How can a helix grip a surface made mostly of loops? This site on the inhibitor of cysteine peptidase from Methylopila mixes a tryptophan, prolines and backbone polar groups with charges of both signs, so a binder faces oily and polar chemistry side by side.

Target sequence: MRNAAVSGLLAVAMAVATTGGACATDRIGARAKGVALSEAEAGRTIRLPAGVTSTLRLKTNPSTGYGWEVAQARNLAVKRPFGTVRNSRTSPGLVGAPETALIAITPRVKGPASLRLVYKRPWEKTVDRTLDFAFVAE

The starting minibinder, 70 residues long, meets it through its third helix: GFSFEEFLREMKEAKTKKEARRLYKKHMKLVKKEMRKNPGSQELMKHFYLMPYMHRRKLEYLEELEEANQ

Backbone model:
Amino acid sequence: MRNAAVSGLLAVAMAVATTGGACATDRIGARAKGVALSEAEAGRTIRLPAGVTSTLRLKTNPSTGYGWEVAQARNLAVKRPFGTVRNSRTSPGLVGAPETALIAITPRVKGPASLRLVYKRPWEKTVDRTLDFAFVAE
Amino acid sequence: GFSFEEFLREMKEAKTKKEARRLYKKHMKLVKKEMRKNPGSQELMKHFYLMPYMHRRKLEYLEELEEANQ
Repeated sequence: MRNAAVSGLLAVAMAVATTGGACATDRIGARAKGVALSEAEAGRTIRLPAGVTSTLRLKTNPSTGYGWEVAQARNLAVKRPFGTVRNSRTSPGLVGAPETALIAITPRVKGPASLRLVYKRPWEKTVDRTLDFAFVAE
Repeated sequence: GFSFEEFLREMKEAKTKKEARRLYKKHMKLVKKEMRKNPGSQELMKHFYLMPYMHRRKLEYLEELEEANQ
């Protein structure tokens, strides 16, 4: 009953003879590149590489207290805290400048994935915007 | 007690990342203490959630200055 190891040895020998073609697909490794996403991809089905990080860029203005929050994520790892790109490097302590949120997402397995984001102030219940993204991880 | 205006003033005057971090910790303790006294205060909650943003902007500014002086 524990003879799966013996069967595995015979299968390994035959598999080595028949799997030499796996090395011929070097382009698969070169295609492991994440997708750059924006608000424009909301509402459309977007293909993502499974196990590879893609970056979603969204407009934000944290000086108003608003920020993007994950309301739902399916088949995605979402890195927190979100990254940020500021628009001015020389404005000392200035309130009001808009920024770009950088949201790193990684599909966990091949298949459907989805993300719902809401734009709100954490201390308020009111949601200003909702964005829904649909993915197929490949 | 906690004053958001004092937090902003001290953060503006800080000249190093170490000082900015120290000031941030100080004021976070003060605001949390005040929120316990006034748990329904929307103004304290607003200030509490804005403080990390102000701290990040200050740290980013100080990092820019260090890079410009290389």

All structures and outcomes here are computed, and none is measured in an experiment. Each design is made from, and compared with, the best so far, called the reference. Mutated residues always belong to the binder.

## Design 1

Lys46 lies against target Trp123. What does Lys46→Phe do?

Prediction: The mutation is predicted to weaken binding, and Lys46 stays. The binder cannot be placed reliably, so no contacts explain the loss.

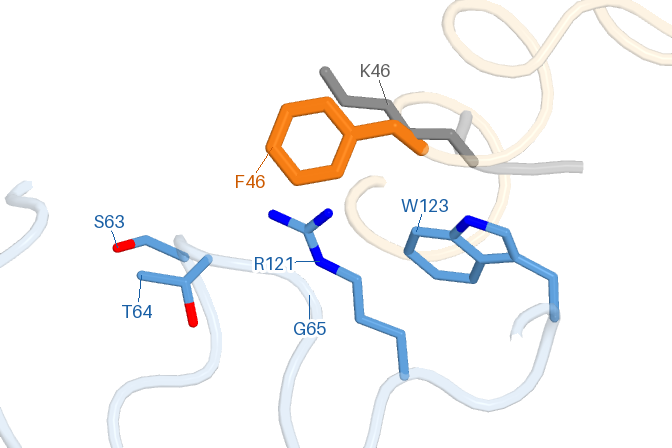
Lys46→Phe near target Thr64 and Trp123, with the old side chain gray, the new one orange and target residues blue. Only one of the repeated predictions is pictured each time, with dashes for its possible hydrogen bonds; the text goes by what most predictions agree on, which may be fewer bonds.

## Design 2

Gln42 grazes target Trp123, and Leu50 skims target Pro62, Ser63 and Gly65. Arg56 touches target Thr84 and forms a salt bridge with target Glu99, while Glu64 pairs with target Arg86 and Arg89. What follows from Gln42→Ala, Leu50→Gln, Arg56→Asp and Glu64→Pro?

Prediction: This design comes out far behind in the prediction, with no dependable pose. An acid facing target Glu99 and a proline in the helix are plausible causes, though neither is isolated.

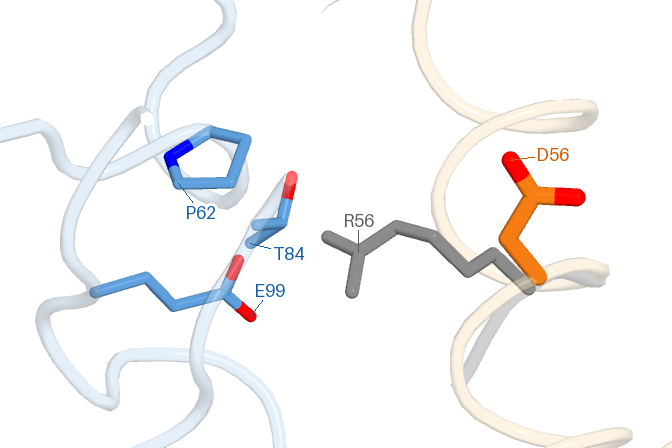
Arg56→Asp, overlaid on the reference pose, near target Thr84 and Glu99.

## Design 3

Phe4, in the first helix, makes no lasting contact with the target. Does Phe4→Tyr matter?

Prediction: It is computed to be favorable, and Tyr4 enters the reference. Tyrosine makes no lasting contact either, and binder Glu64 loses its salt bridge to target Arg89. The contacts do not explain the gain.

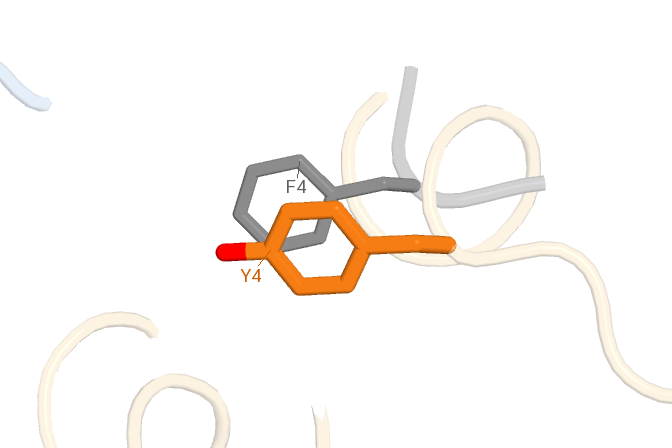
Phe4→Tyr, with no target residue near enough to draw.

## Design 4

Tyr61 rests on target Ser91 and Pro92. What happens when Tyr61→Phe removes its hydroxyl?

Prediction: Predicted binding is about unchanged, so the reference stands. The ring still meets target Pro92, suggesting that the hydroxyl adds little.

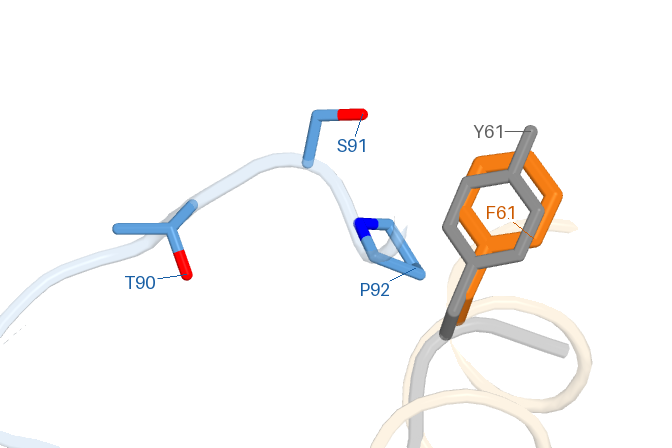
Tyr61→Phe beside target Ser91 and Pro92.

## Design 5

Lys46 contacts target Trp123, Leu50 skims target Pro62, Ser63 and Gly65, Lys58 has no regular target partner, and Tyr61 meets target Ser91 and Pro92. How do Lys46→Phe, Leu50→Thr, Lys58→Arg and Tyr61→Phe fare together?

Prediction: The set is predicted to strengthen binding, and all four carry forward. Phe46 lies against target Thr64 and Trp123, Thr50 brushes target Pro62 through Gly65, Arg58 remains unengaged, and Phe61 keeps target Pro92. New hydrogen bonds join binder Gln42 to target Trp123 and binder Arg57 to the backbone of target Ser91. Since Phe46 alone is unfavorable in the starting design, its effect may depend on its neighbors.

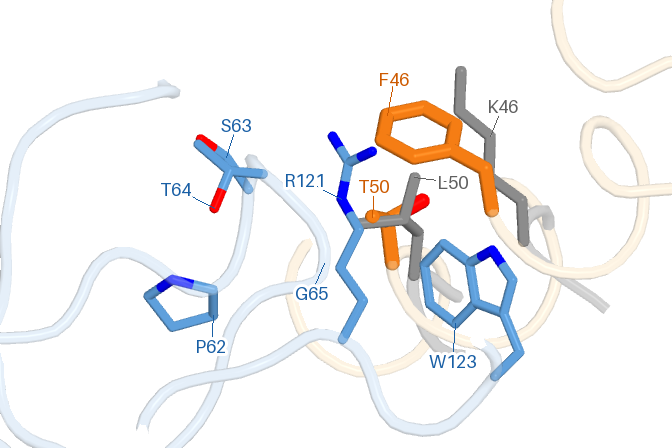
Lys46→Phe and Leu50→Thr near target Ser63, Thr64 and Trp123.

## Design 6

Met45 leans on target Trp123. How does a charge fare there, with Met45→Asp?

Prediction: It is computed to be strongly unfavorable. Asp45 still touches the tryptophan, and binder Arg57 gains a salt bridge to target Glu99. Pulling water away from a carboxylate beside the indole ring is probably costly.

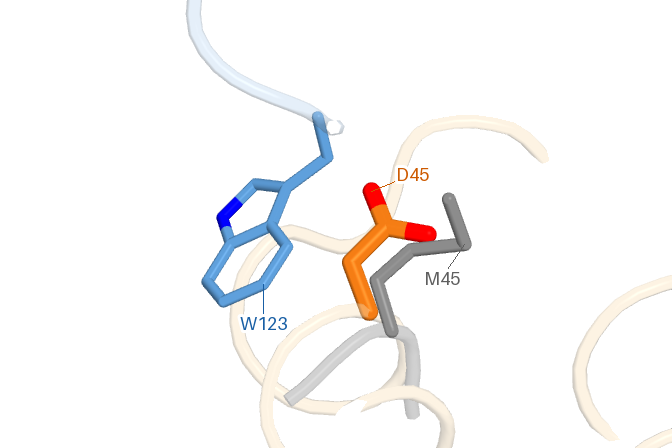
Met45→Asp beside target Trp123.

## Design 7

Tyr53 sits against target Pro62 and Ser63 and hydrogen-bonds to the backbone of target Gly96. What is the effect of Tyr53→Ile?

Prediction: Binding is predicted to weaken greatly, and the binder's position becomes uncertain. Isoleucine lacks both ring and hydroxyl, so it probably cannot span these parts of the target.

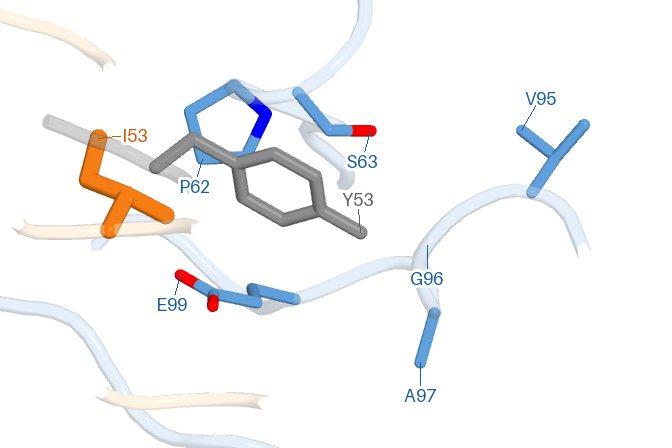
Tyr53→Ile near target Pro62, Ser63 and Gly96.

## Design 8

Tyr49 covers target Pro122 and Trp123, Arg56 pairs with target Glu99, and Phe61 meets target Pro92. Arg57 lies against target Arg86, despite their like charges, and hydrogen-bonds to the target backbone at Ser91 and Leu94. What about Tyr49→His, Arg56→Tyr, Arg57→His and Phe61→Val?

Prediction: They come out far behind in the prediction, without a trustworthy pose. Replacing both arginines and shrinking two aromatic side chains could each contribute.

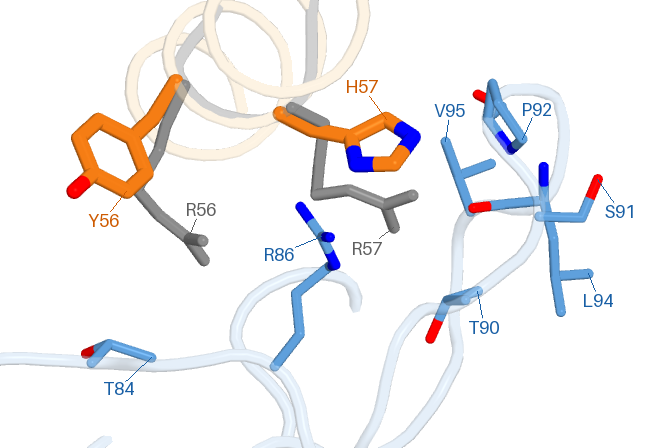
Arg57→His and Arg56→Tyr, overlaid on the reference pose, near target Thr84, Arg86 and Ser91.

## Design 9

Thr50 only brushes target Pro62 through Gly65. What does restoring the original residue, Thr50→Leu, do?

Prediction: The reversal is predicted to weaken binding sharply. Leu50 presses on target Ser63, while binder Arg57 loses its hydrogen bond to target Ser91 and gains a salt bridge to target Glu99. This singles out Thr50 as important within Design 5, perhaps because a small side chain lets the helix settle closer.

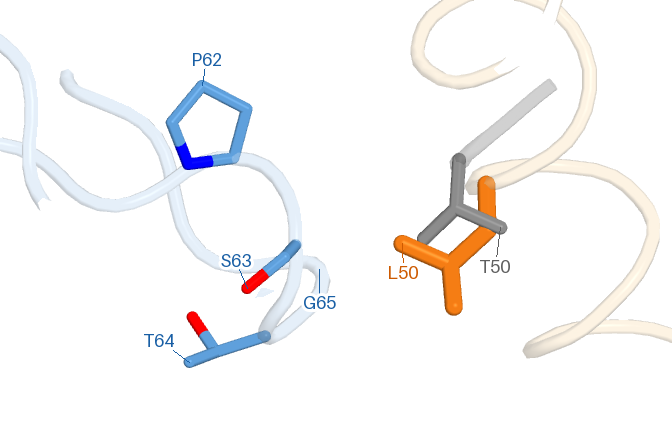
Thr50→Leu facing target Pro62 through Gly65.

## Design 10

Met45 contacts target Trp123. How does Met45→Gln, uncharged and similar in length, compare?

Prediction: Glutamine is computed to be highly unfavorable, although it still reaches the tryptophan. Together with aspartate, it suggests that polarity suits this spot poorly, even without a charge.

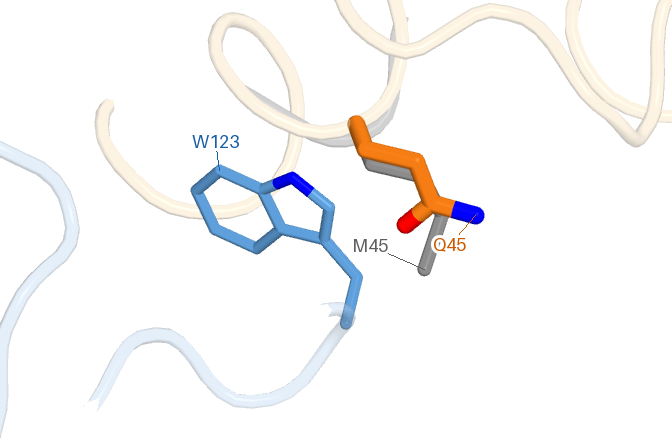
Met45→Gln beside target Trp123.

## Design 11

Phe61 rests on target Pro92. What comes of Phe61→Leu?

Prediction: Leucine comes out far behind in the prediction, leaving the pose in doubt. Tyrosine and phenylalanine perform alike here, so a flat ring against the proline seems to matter more than oiliness alone.

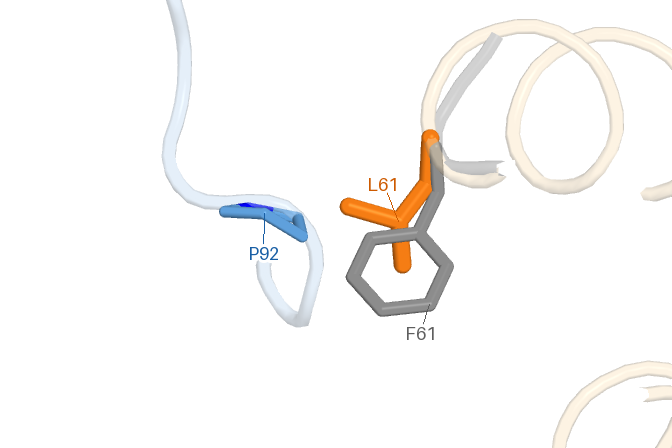
Phe61→Leu, overlaid on the reference pose, beside target Pro92.

## Design 12

Thr50 lightly touches target Pro62 through Gly65. How does a ring fare there, with Thr50→Phe?

Prediction: It is predicted to weaken binding severely, and no reliable placement emerges. As with leucine, extra bulk probably crowds this stretch of the target.

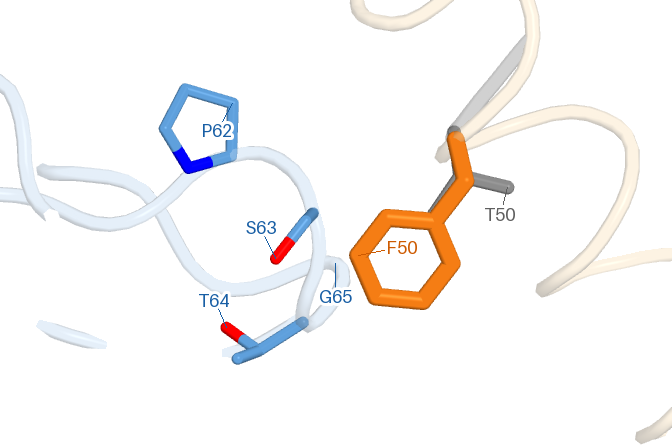
Thr50→Phe, overlaid on the reference pose, facing target Pro62 through Gly65.

## Design 13

Tyr53 links target Pro62 and Ser63 with the backbone of target Gly96. What does Tyr53→Ala do?

Prediction: The mutation is computed to be very unfavorable, with the pose unresolved. Neither alanine nor isoleucine substitutes, which points to tyrosine's ring, its hydroxyl or both.

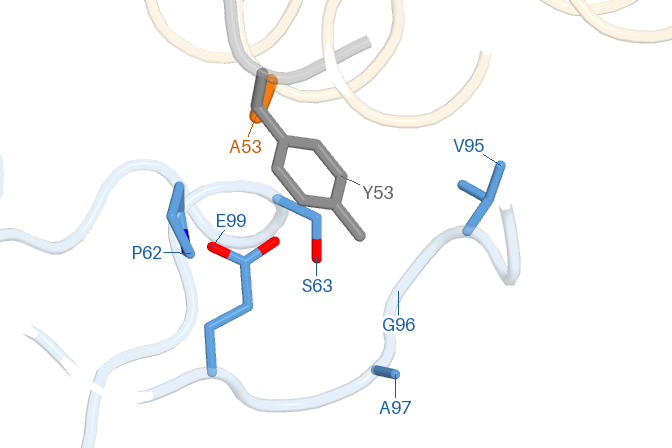
Tyr53→Ala near target Pro62, Ser63 and Gly96.

## Design 14

Met45 and Phe46 share target Trp123, and Phe46 also meets target Thr64. Arg56 pairs with target Glu99, and Glu64 with target Arg86. What results from Met45→Leu, Phe46→Ile, Arg56→Lys and Glu64→Gln?

Prediction: The design comes out far behind in the prediction. The binder sits differently, with Ile46 against target Arg121 and no persistent contact from Leu45, Lys56 or Gln64. Seemingly mild swaps may add up, but their effects cannot be separated.

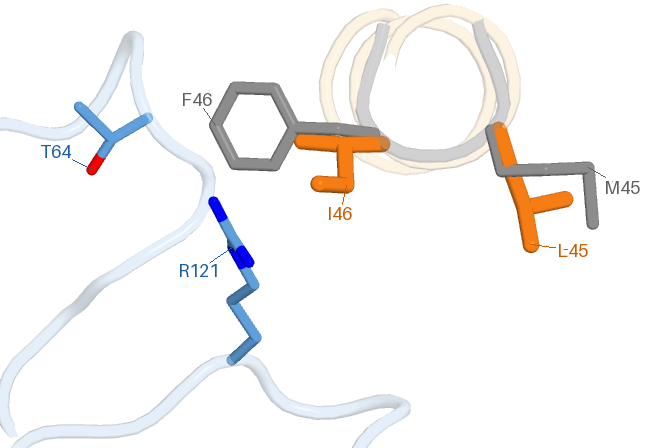
Phe46→Ile and Met45→Leu near target Thr64 and Arg121, with the reference binder overlaid on the new pose.

## Design 15

Gln42 hydrogen-bonds to target Trp123, Tyr49 covers target Pro122 and Trp123, Phe61 meets target Pro92, and Glu64 pairs with target Arg86. How do Gln42→Lys, Tyr49→Leu, Phe61→Leu and Glu64→His fare?

Prediction: Together they are predicted to weaken binding greatly, and the placement is uncertain. Phe61→Leu is damaging alone and could suffice, so little can be concluded about the others.

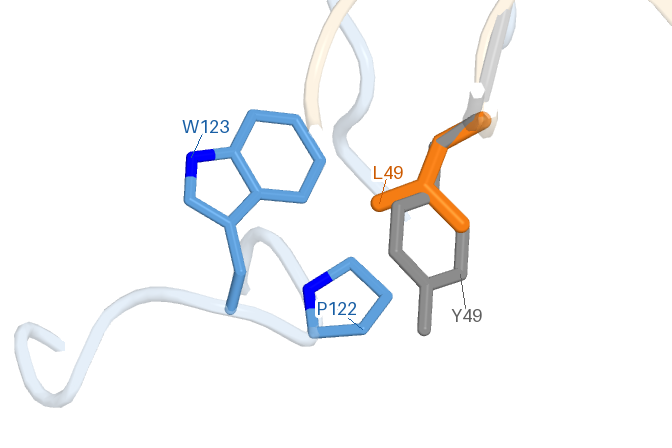
Tyr49→Leu, overlaid on the reference pose, near target Pro122 and Trp123.

## Design 16

Met54 lies against target Val95. What is the effect of Met54→Phe?

Prediction: This design comes out ahead in the prediction and becomes the reference. Phe54 keeps the same partner, and its more rigid ring may cover the valine better than flexible methionine does.

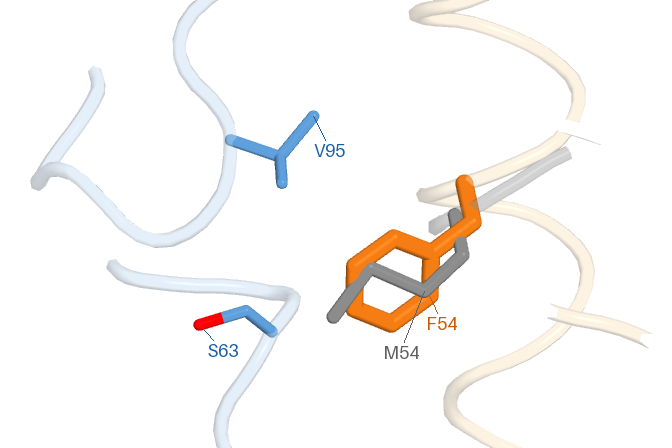
Met54→Phe near target Ser63 and Val95.

## Design 17

Phe46 meets target Thr64 and Trp123, and Thr50 brushes target Pro62 through Gly65. Tyr53 contacts target Pro62, Ser63, Gly96 and Glu99. Arg57 touches target Arg86 and Val95, pairs with target Glu99, and hydrogen-bonds to the target backbone at Ser91, Pro92 and Leu94. What follows from Phe46→Leu, Thr50→Ser, Tyr53→Ile and Arg57→His?

Prediction: The combination is computed to be strongly unfavorable and yields no dependable pose. Tyr53→Ile alone could account for this, and histidine is probably too short to reproduce the arginine's network.

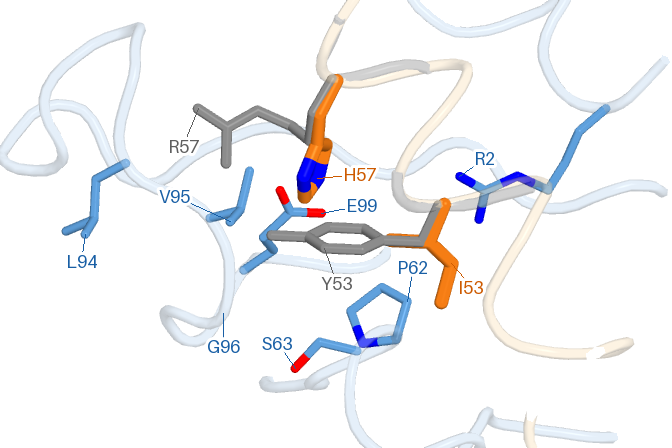
Arg57→His and Tyr53→Ile, overlaid on the reference pose, near target Pro62, Leu94, Gly96 and Glu99.

## Design 18

Arg56 forms a salt bridge with target Glu99. What happens with Arg56→Gln?

Prediction: Binding is predicted to weaken sharply, so Arg56 stays. Gln56 finds no lasting partner. Binder Tyr53 gains a hydrogen bond to target Glu99, while binder Arg57 moves from the charge of target Arg86 and loses its bonds to target Ser91 and Pro92. The salt bridge may therefore also help position the neighboring contacts.

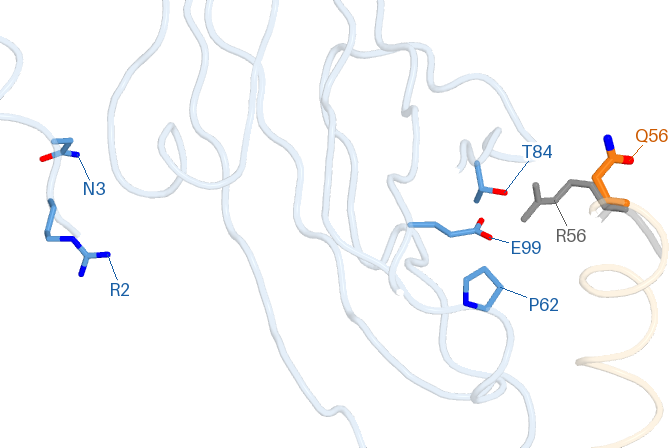
Arg56→Gln near target Pro62, Thr84 and Glu99.

## What this target wants

The best overall is Design 16, far ahead of the start in the prediction. It carries Phe4→Tyr, Lys46→Phe, Leu50→Thr, Met54→Phe, Lys58→Arg and Tyr61→Phe, and its interface is modelled with confidence.

Final sequence: GFSYEEFLREMKEAKTKKEARRLYKKHMKLVKKEMRKNPGSQELMFHFYTMPYFHRRRLEFLEELEEANQ

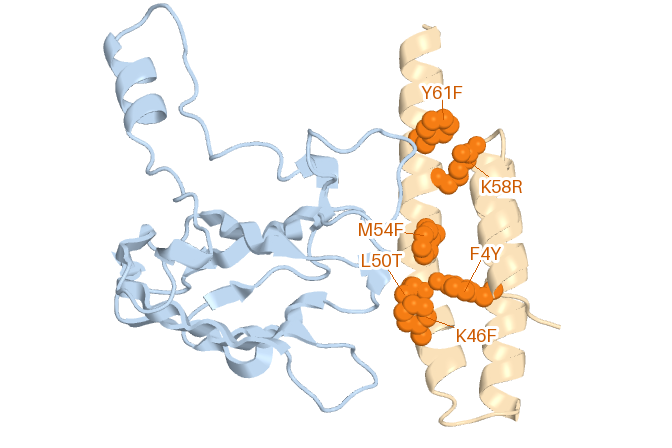
The final complex, with the target pale blue, the binder pale orange and the mutated side chains as orange spheres.

The predictions favor a helix that lays nonpolar and aromatic side chains along the site. Single mutations support binder Met45 against target Trp123, Tyr53 between target Pro62 and Gly96, Phe54 on target Val95, and an aromatic ring at binder position 61 on target Pro92. They also favor small Thr50 facing target Ser63 and positively charged Arg56 opposite target Glu99. Binder Tyr4 helps for reasons the contacts leave open.

Other binder contacts have less direct support: Gln42, Phe46 and Tyr49 around target Trp123, Arg57 along the target's loop backbone, and Glu64 opposite target Arg86.

In the binder, the predictions argue against polar residues at 45, bulk at 50, aliphatic replacements at 53 or 61, and loss of the charge at 56.